Nanobody variants against lactoylglutathione lyase

The target is lactoylglutathione lyase: MLSDASVTTMLPVKDMDRARAFYEGCLGLRPSGFRPDGKFIYMVGGSTLALFPKPEGTKADHTAISFRVENIAASIEEMKRAGVKFEDYDFPGLKTVNHVCVLGAEKAAWFKDTEGNYLCLHEDLPEG

The starting nanobody, numbered sequentially along its chain, is: EVQLVESGGRLVRTGGSLRLSCAASGFTSDIQALGWFRQAPGKEREVVAAILKVPRSIWHADFVKGRFTISRDNAKNTVYLQMNSLKPEDTAVYYCAAIKGSNRIRLSEVDYWGQGTQVTVSS

Structure prediction before any mutation:
Amino acid sequence: MLSDASVTTMLPVKDMDRARAFYEGCLGLRPSGFRPDGKFIYMVGGSTLALFPKPEGTKADHTAISFRVENIAASIEEMKRAGVKFEDYDFPGLKTVNHVCVLGAEKAAWFKDTEGNYLCLHEDLPEG
Amino acid sequence: EVQLVESGGRLVRTGGSLRLSCAASGFTSDIQALGWFRQAPGKEREVVAAILKVPRSIWHADFVKGRFTISRDNAKNTVYLQMNSLKPEDTAVYYCAAIKGSNRIRLSEVDYWGQGTQVTVSS
């Protein structure tokens, strides 16, 4: 039934202007515009990302989105030049080297937006 | 500011069980990790178990693996340490710890400590 449906990811933001500056300026997402209810839309690959106003922000304690990239190291360097600050971990079973953690069949790197949302990049590792 | 209040420490016999609680209050939204440390007489404080917020990860030290379980109740803003099969070597003051400025579980990275709760395991 919904297997052919499109999905919109909804992210809360405290400050829409600040959030847009991050998603457009630091992540390079192309704006698609406001909807009548006040949310702001990006088309990201084959998906839709919507920012919606929430003055209290997020209380979520999980990764909200992970962007699939072809070369995570190159993406990290480009995004750092654009001002993104990546998280570093040193936790049993989760250790980053140059911001990258290897998790089985993928590489991953975490960062936060300006609004408290946790975001991730991942690169699929080739089969063996 | 973050305040941590431990409870549940007491005297128990070898092989017994005990559950420690740590209620967190104040400005807790920026906490990245919560954990339990312990300090036995004449020894340095050591990490027992920890929960990393994002990505969610749970870790237990090898010396308690299989016997102790850390857990969190988000609704109550409380972290627990279930302690089973207690040994005299587990006798220590147990401290709740919160880390907000780092994603590393190290003694030097702890930003907030509870006052500690004494656990004594008798023969």

All structures and effects described here are computed predictions, plausible but never measured.

Would Arg56Val + Glu109Asp in the nanobody be predicted to disrupt binding? No, modelled binding looks undisturbed, and the starting design remains the baseline, the best design so far. Neither position touches the target steadily before or after. Binder Asn103 gains a backbone hydrogen bond with target Asp90, to no evident benefit.

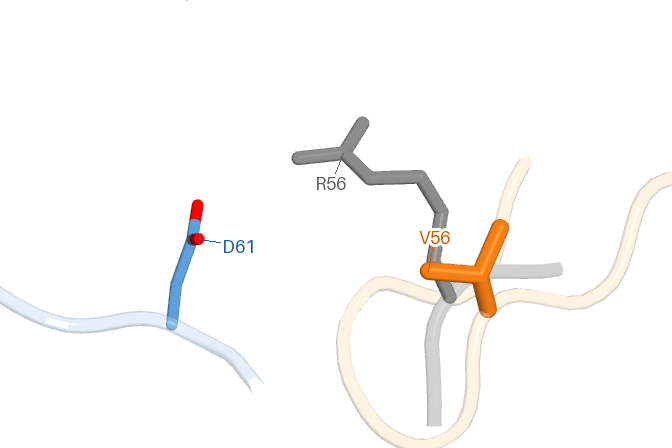
Arg56Val is shown with target Asp61, with the old side chain in gray, the new one in orange and the target in blue. In every panel, a dashed line is a polar contact in that particular model; the discussion ignores those that don't recur across predictions.

Might the Ala50Tyr + Pro55Trp + Arg56Asn + Trp59Phe design be expected to bind more poorly? Yes, poorer binding is expected. In the baseline's CDR2 loop, Ala50 and Trp59 rest against target Phe91, while Pro55 fits against target Tyr89, Leu94 and Trp110. The edited nanobody cannot be placed reliably. Large rings at 50 and 55 may crowd this hydrophobic surface, but no single edit can be blamed.

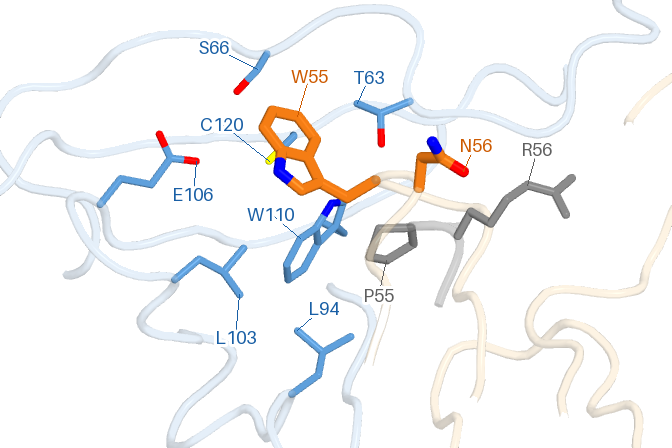
Pro55Trp and Arg56Asn are shown with target residues including Thr63, Leu94 and Trp110.

Does the Arg56Tyr design show enhanced predicted affinity over the baseline? No, it is comparable, so the baseline stands. Tyrosine, like arginine and valine, finds no lasting partner on the target, which suggests that position 56 tolerates quite different side chains.

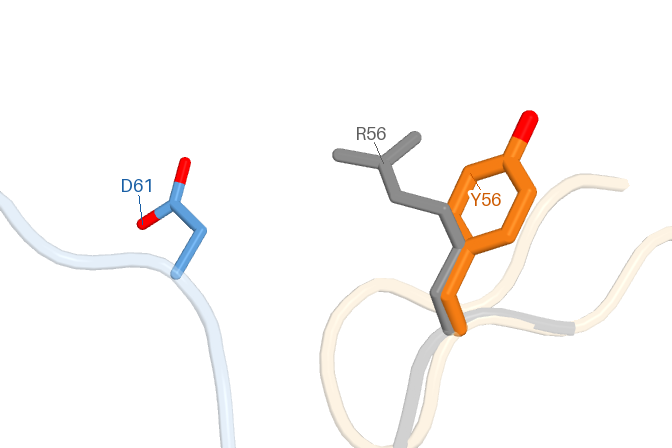
Arg56Tyr is shown with target Asp61.

Would Gln32Arg disrupt modelled binding? No, it is predicted to enhance binding, and this design becomes the baseline. In CDR1, glutamine's hydrogen bond to target Tyr118 gives way to a salt bridge between arginine and target Glu87. That attraction seems to outweigh the nearby positive charge of target Lys112. Salt bridges also form from binder Asp30 to that lysine and from binder Arg104 to target Asp90, while binder Lys53 loses touch with target Tyr118.

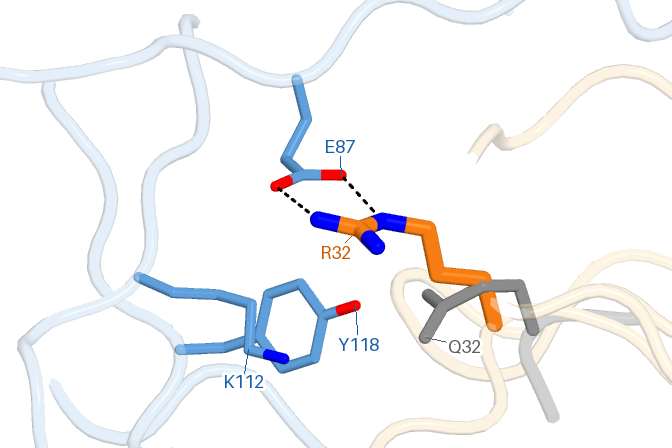
Gln32Arg is shown with target Glu87, Lys112 and Tyr118.

Might Ser57Leu + Lys100Gln + Leu107Ile + Glu109Asp be expected to weaken binding? No, better binding is expected, and all four edits enter the baseline. Binder Ser57 touches only target Phe91, whereas leucine also reaches target Leu94. The other three positions make no stable contact, so added hydrophobic burial at 57 is a plausible cause, though it is not tested alone. Elsewhere, binder Asn103 gains a backbone hydrogen bond with target Asp90, and binder Asp30 and Arg104 lose their salt bridges.

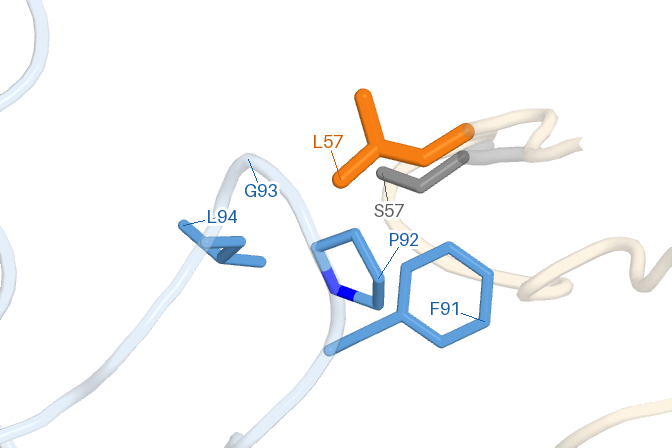
Ser57Leu is shown with target Phe91, Pro92, Gly93 and Leu94.

Does Lys53His + Trp59Ile raise computed affinity above the baseline? No, computed affinity is greatly diminished. In the baseline, binder Lys53 lies against target Asp61, and binder Trp59 covers target Phe91 and Pro92. The edited design has no dependable bound arrangement. Isoleucine may be a poor substitute for tryptophan's broad, flat ring, although the histidine could also be responsible.

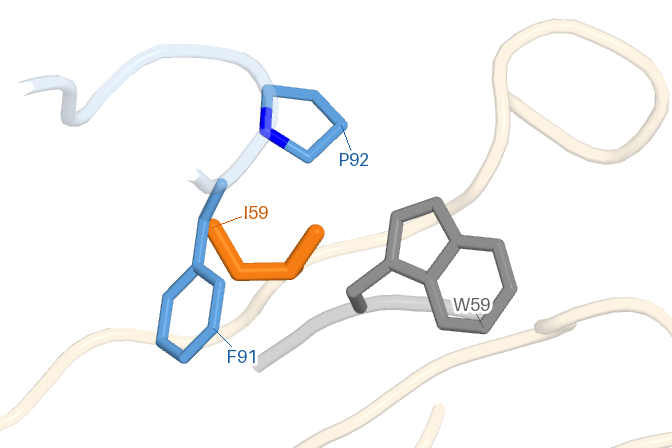
Trp59Ile is shown with target Phe91 and Pro92.

Would Val54Leu be predicted to disrupt binding? Yes, predicted binding is severely disrupted. Valine nestles against target Asp61, His62 and Tyr118, with a backbone hydrogen bond to target Tyr89. Leucine keeps that bond but trades target His62 for Lys112. Its neighbors shift too: binder Pro55 leaves target Trp110, and binder Arg56 replaces Lys53 at target Asp61. One extra carbon and a different branch point seem enough to unseat the loop.

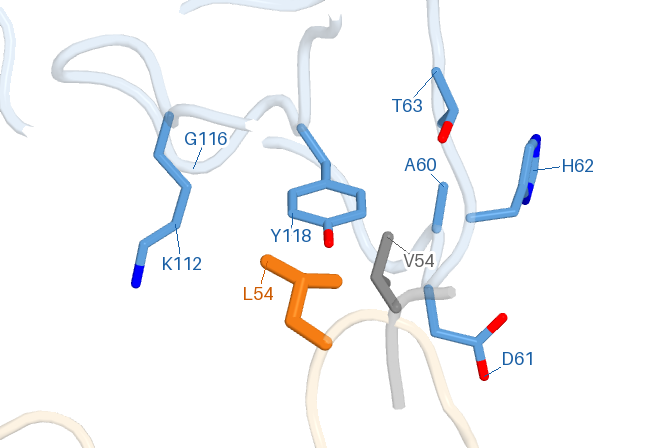
Val54Leu is shown with target residues including Asp61, His62, Lys112 and Tyr118.

Might the Arg32Gln + Asn103Ser design be expected to bind more poorly? Yes, much poorer binding is expected. At binder position 32, the salt bridge to target Glu87 becomes a neutral side chain's hydrogen bond. In CDR3, Asn103 hydrogen-bonds to target Glu87 and the backbones of Asp88 and Asp90, but serine keeps only the contact with target Tyr89. Both edits loosen the hold on one acidic loop, so both may contribute.

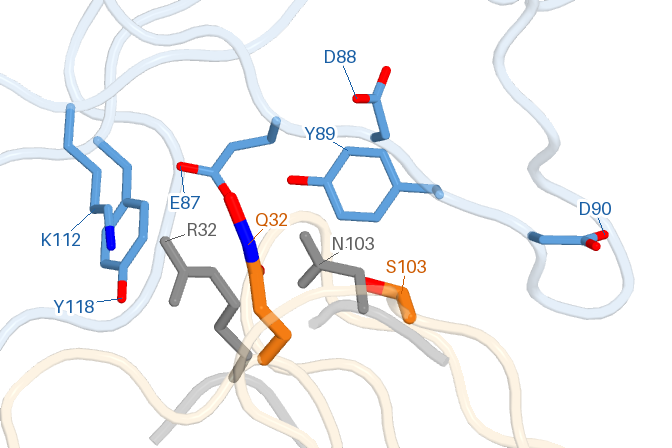
Asn103Ser and Arg32Gln are shown with target Glu87, Asp88, Tyr89, Asp90, Lys112 and Tyr118.

Does the Gln100Lys + Arg104Ser design show enhanced predicted affinity over the baseline? Yes, predicted affinity is enhanced, and both edits are carried forward. The restored lysine at 100, like the glutamine, has no steady target partner. Binder Arg104 leans on target Asp90, whereas serine only grazes target Asp90 and Phe91. These contacts do not explain the gain.

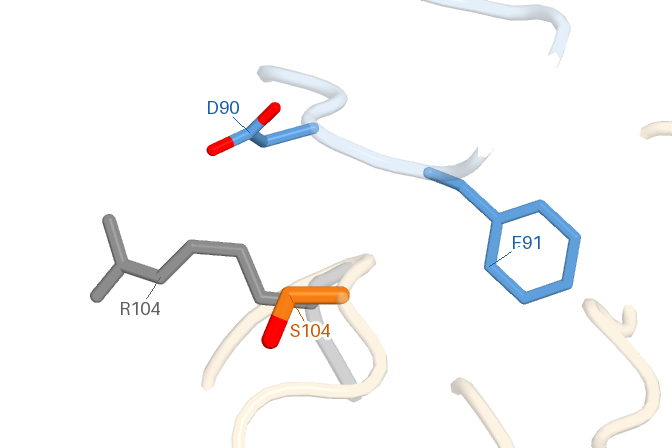
Arg104Ser is shown with target Asp90 and Phe91.

Would Pro55Val disrupt modelled binding? Yes, modelled binding is badly disrupted. Proline sits against target Tyr89, Leu94 and Trp110, and with valine the nanobody finds no convincing placement. Valine is also small and hydrophobic, so the loss suggests that proline's ring shape, or its restraint of the backbone, matters here.

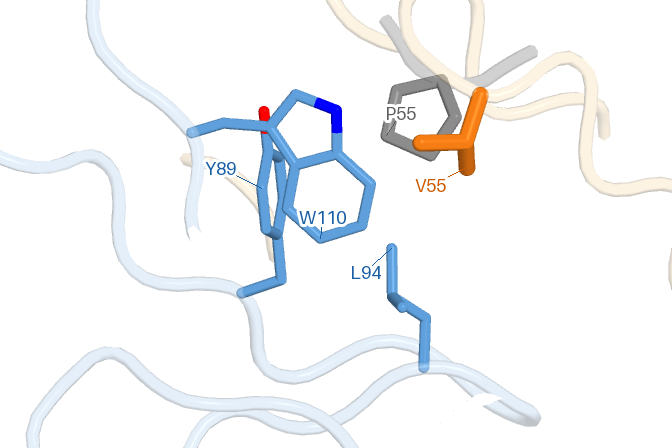
Pro55Val is shown with target Tyr89, Leu94 and Trp110.

Might Asp30Tyr + Ser104Arg be expected to weaken binding? Yes, poorer binding is expected. Binder Asp30 brushes target Lys112, while tyrosine makes no lasting contact. Arginine at 104 again rests on target Asp90, and binder Ile105 loses contact with target Pro92. This agrees with the earlier gain when serine arrives at 104, but losing a negative charge near the target lysine could matter too.

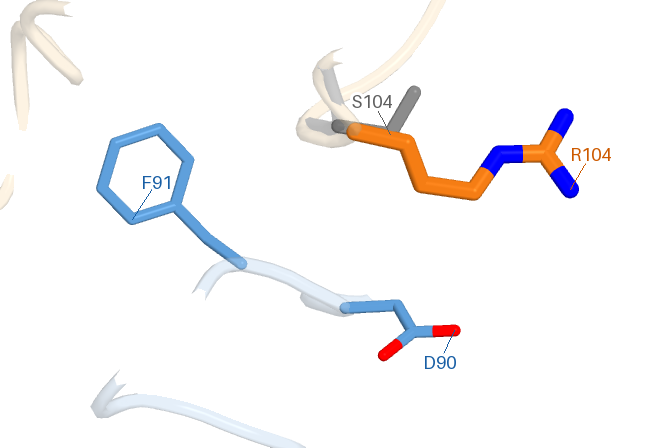
Ser104Arg is shown with target Asp90 and Phe91.

Does Lys53Glu + Val54Ile + Pro55Phe + Leu57Phe improve computed affinity over the baseline? No, computed affinity falls sharply. In this baseline, binder Lys53 and framework Arg72 both form salt bridges with target Asp61. Both bridges disappear, and glutamate brings a like charge to the area, although binder Arg56 forms a replacement bridge. Binder Ile54 lacks valine's backbone hydrogen bond to target Tyr89, and binder Phe55 leaves that tyrosine for target Asp61 and His62. Binder Phe57 adds a contact with target Gly93. The new contacts apparently cannot make up for the altered charge and fit.

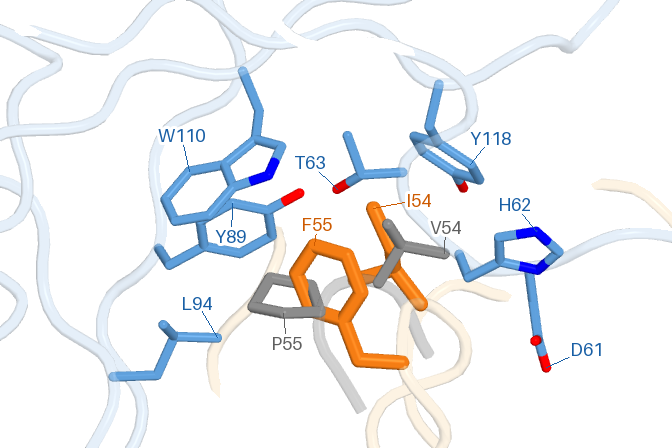
Pro55Phe and Val54Ile are shown with target residues including Asp61, His62, Tyr89 and Trp110.

Would Asn103Arg be predicted to disrupt binding? Yes, a large loss is predicted. Asparagine's hydrogen bonds to target Glu87, Asp88 and Asp90 vanish, along with its contact with target Tyr89, and arginine merely skims the two aspartates. A positive charge might seem suited to an acidic loop, but the short amide's geometry appears to count for more.

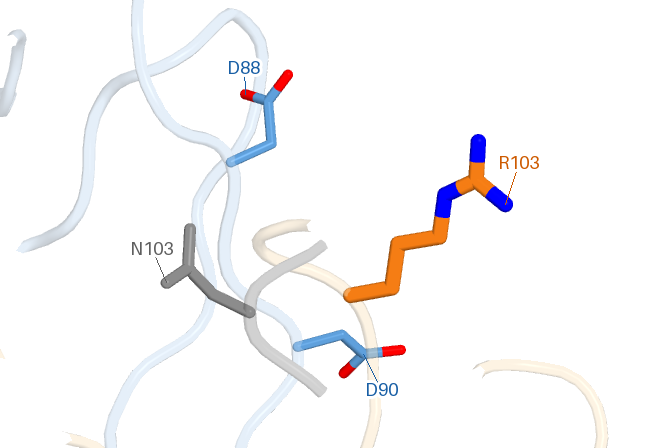
Asn103Arg is shown with target Asp88 and Asp90, with the old binder overlaid on the new pose.

Might the Arg106His design be expected to bind more poorly? No, similar binding is expected, and the baseline keeps arginine. Both side chains lie against target Asp90, with histidine offering a hydrogen bond in place of the salt bridge. A full positive charge therefore seems dispensable here.

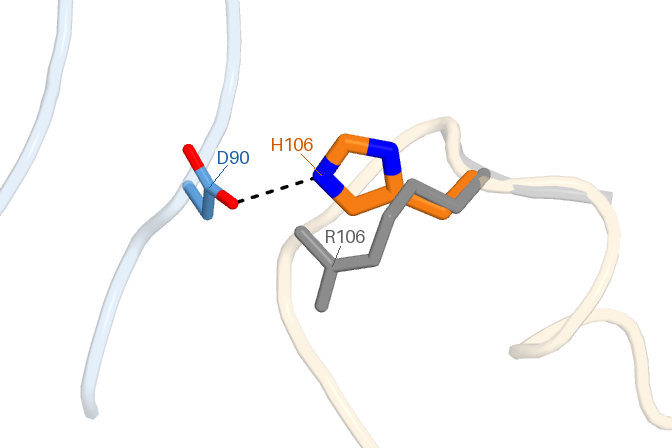
Arg106His is shown with target Asp90.

Does the Leu52Pro + Trp59Pro design show enhanced predicted affinity over the baseline? No, predicted affinity is far lower. Binder Leu52 normally presses on target Tyr89 and Phe91, and binder Trp59 on target Phe91 and Pro92. With the prolines, no trustworthy complex emerges. Each removes hydrophobic bulk and a backbone hydrogen-bond donor, which may distort the strands supporting CDR2.

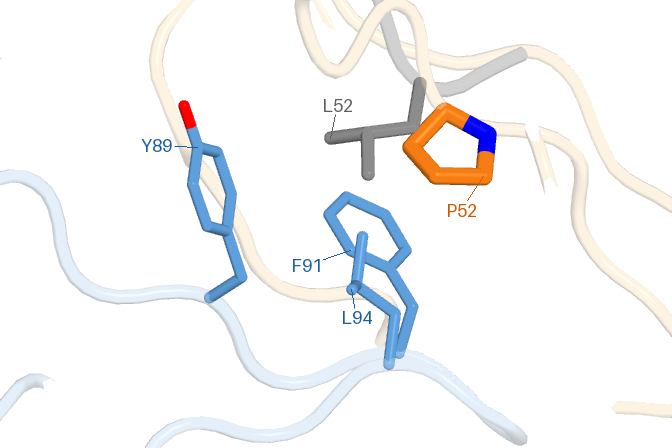
Leu52Pro is shown with target Tyr89, Phe91 and Leu94.

Would Pro55Ala + Ile105Leu disrupt modelled binding? Yes, modelled binding is heavily disrupted. The edits replace the proline that meets target Tyr89, Leu94 and Trp110 and the isoleucine that meets target Phe91 and Pro92, leaving the nanobody's position uncertain. The result with Pro55Val makes the missing proline a likely cause, and the effect of leucine alone at 105 is unknown.

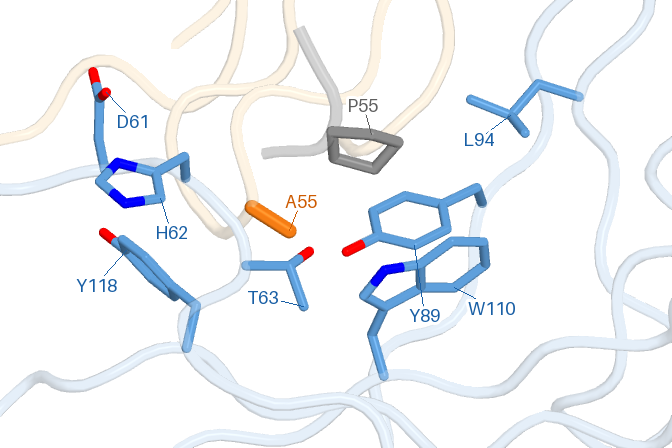
Pro55Ala is shown with target residues including Tyr89, Leu94 and Trp110.

Might Leu52Met + Arg106Tyr be expected to weaken binding? Yes, weaker binding is expected. Methionine keeps leucine's contacts with target Tyr89 and Phe91 and adds target Leu94. Tyrosine exchanges the salt bridge to target Asp90 for a hydrogen bond, as histidine does without penalty. The contacts thus leave the loss unexplained, though methionine's flexibility or tyrosine's bulk could play a part.

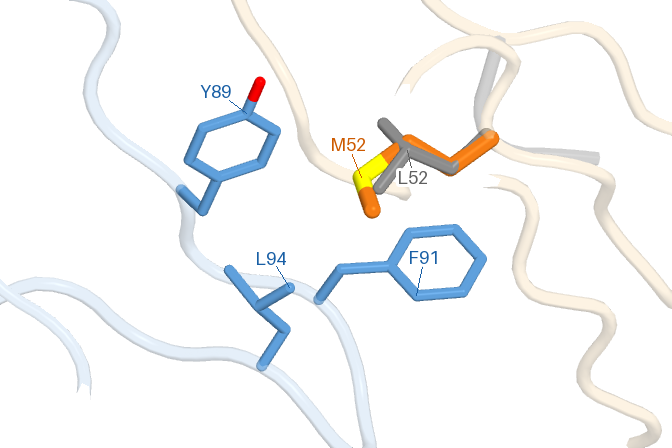
Leu52Met is shown with target Tyr89, Phe91 and Leu94.

Does Asn103Leu enhance computed affinity over the baseline? No, computed affinity is greatly diminished. Leucine is close to asparagine in size and preserves both the contact with target Tyr89 and the backbone hydrogen bond with target Asp90. It cannot make the side-chain hydrogen bonds to target Glu87 and the Asp88 backbone. Serine and arginine also lose those bonds, which points to them as asparagine's main contribution.

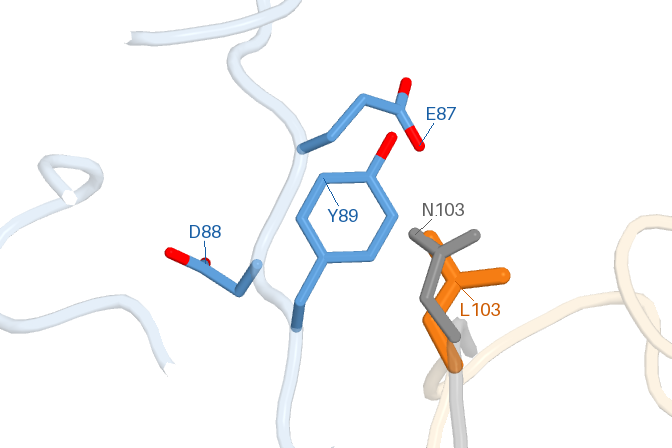
Asn103Leu is shown with target Glu87, Asp88 and Tyr89.

The best design overall is the baseline reached with Gln100Lys + Arg104Ser. It differs from the start by Gln32Arg + Ser57Leu + Arg104Ser + Leu107Ile + Glu109Asp and is predicted to bind far better, with a confidently modelled interface.

Its sequence is: EVQLVESGGRLVRTGGSLRLSCAASGFTSDIRALGWFRQAPGKEREVVAAILKVPRLIWHADFVKGRFTISRDNAKNTVYLQMNSLKPEDTAVYYCAAIKGSNSIRISDVDYWGQGTQVTVSS

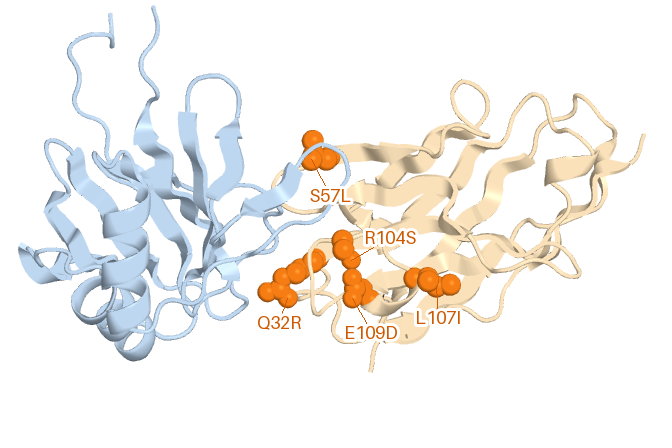
The whole final complex is shown with the target in pale blue, the binder in pale orange and the side chains that differ from the start as orange spheres.

Against this target, the predictions favor a closely fitted hydrophobic surface over target Tyr89, Phe91, Pro92, Leu94 and Trp110. Binder Pro55 and its neighbor Val54 are especially sensitive, since even a modest hydrophobic replacement of either carries a large predicted cost. Binder Ala50, Leu52, Leu57, Trp59 and Ile105 surround target Phe91, although the evidence for each comes only from combined edits.

Around that surface, the predictions favor well-placed polar partners for the target's acidic loops. The clearest are binder Asn103, which hydrogen-bonds to target Glu87 and the nearby backbone, and binder Arg32, which pairs with the same glutamate. Binder Lys53 and Arg72 offer positive charge to target Asp61, and either arginine or histidine at binder position 106 suits target Asp90. Serine is tentatively preferred to arginine at binder position 104, while position 56 appears permissive. The changes to avoid in the binder are added bulk at 54, loss of proline at 55, prolines at 52 and 59 together, and replacements at 103 that give up asparagine's hydrogen bonds.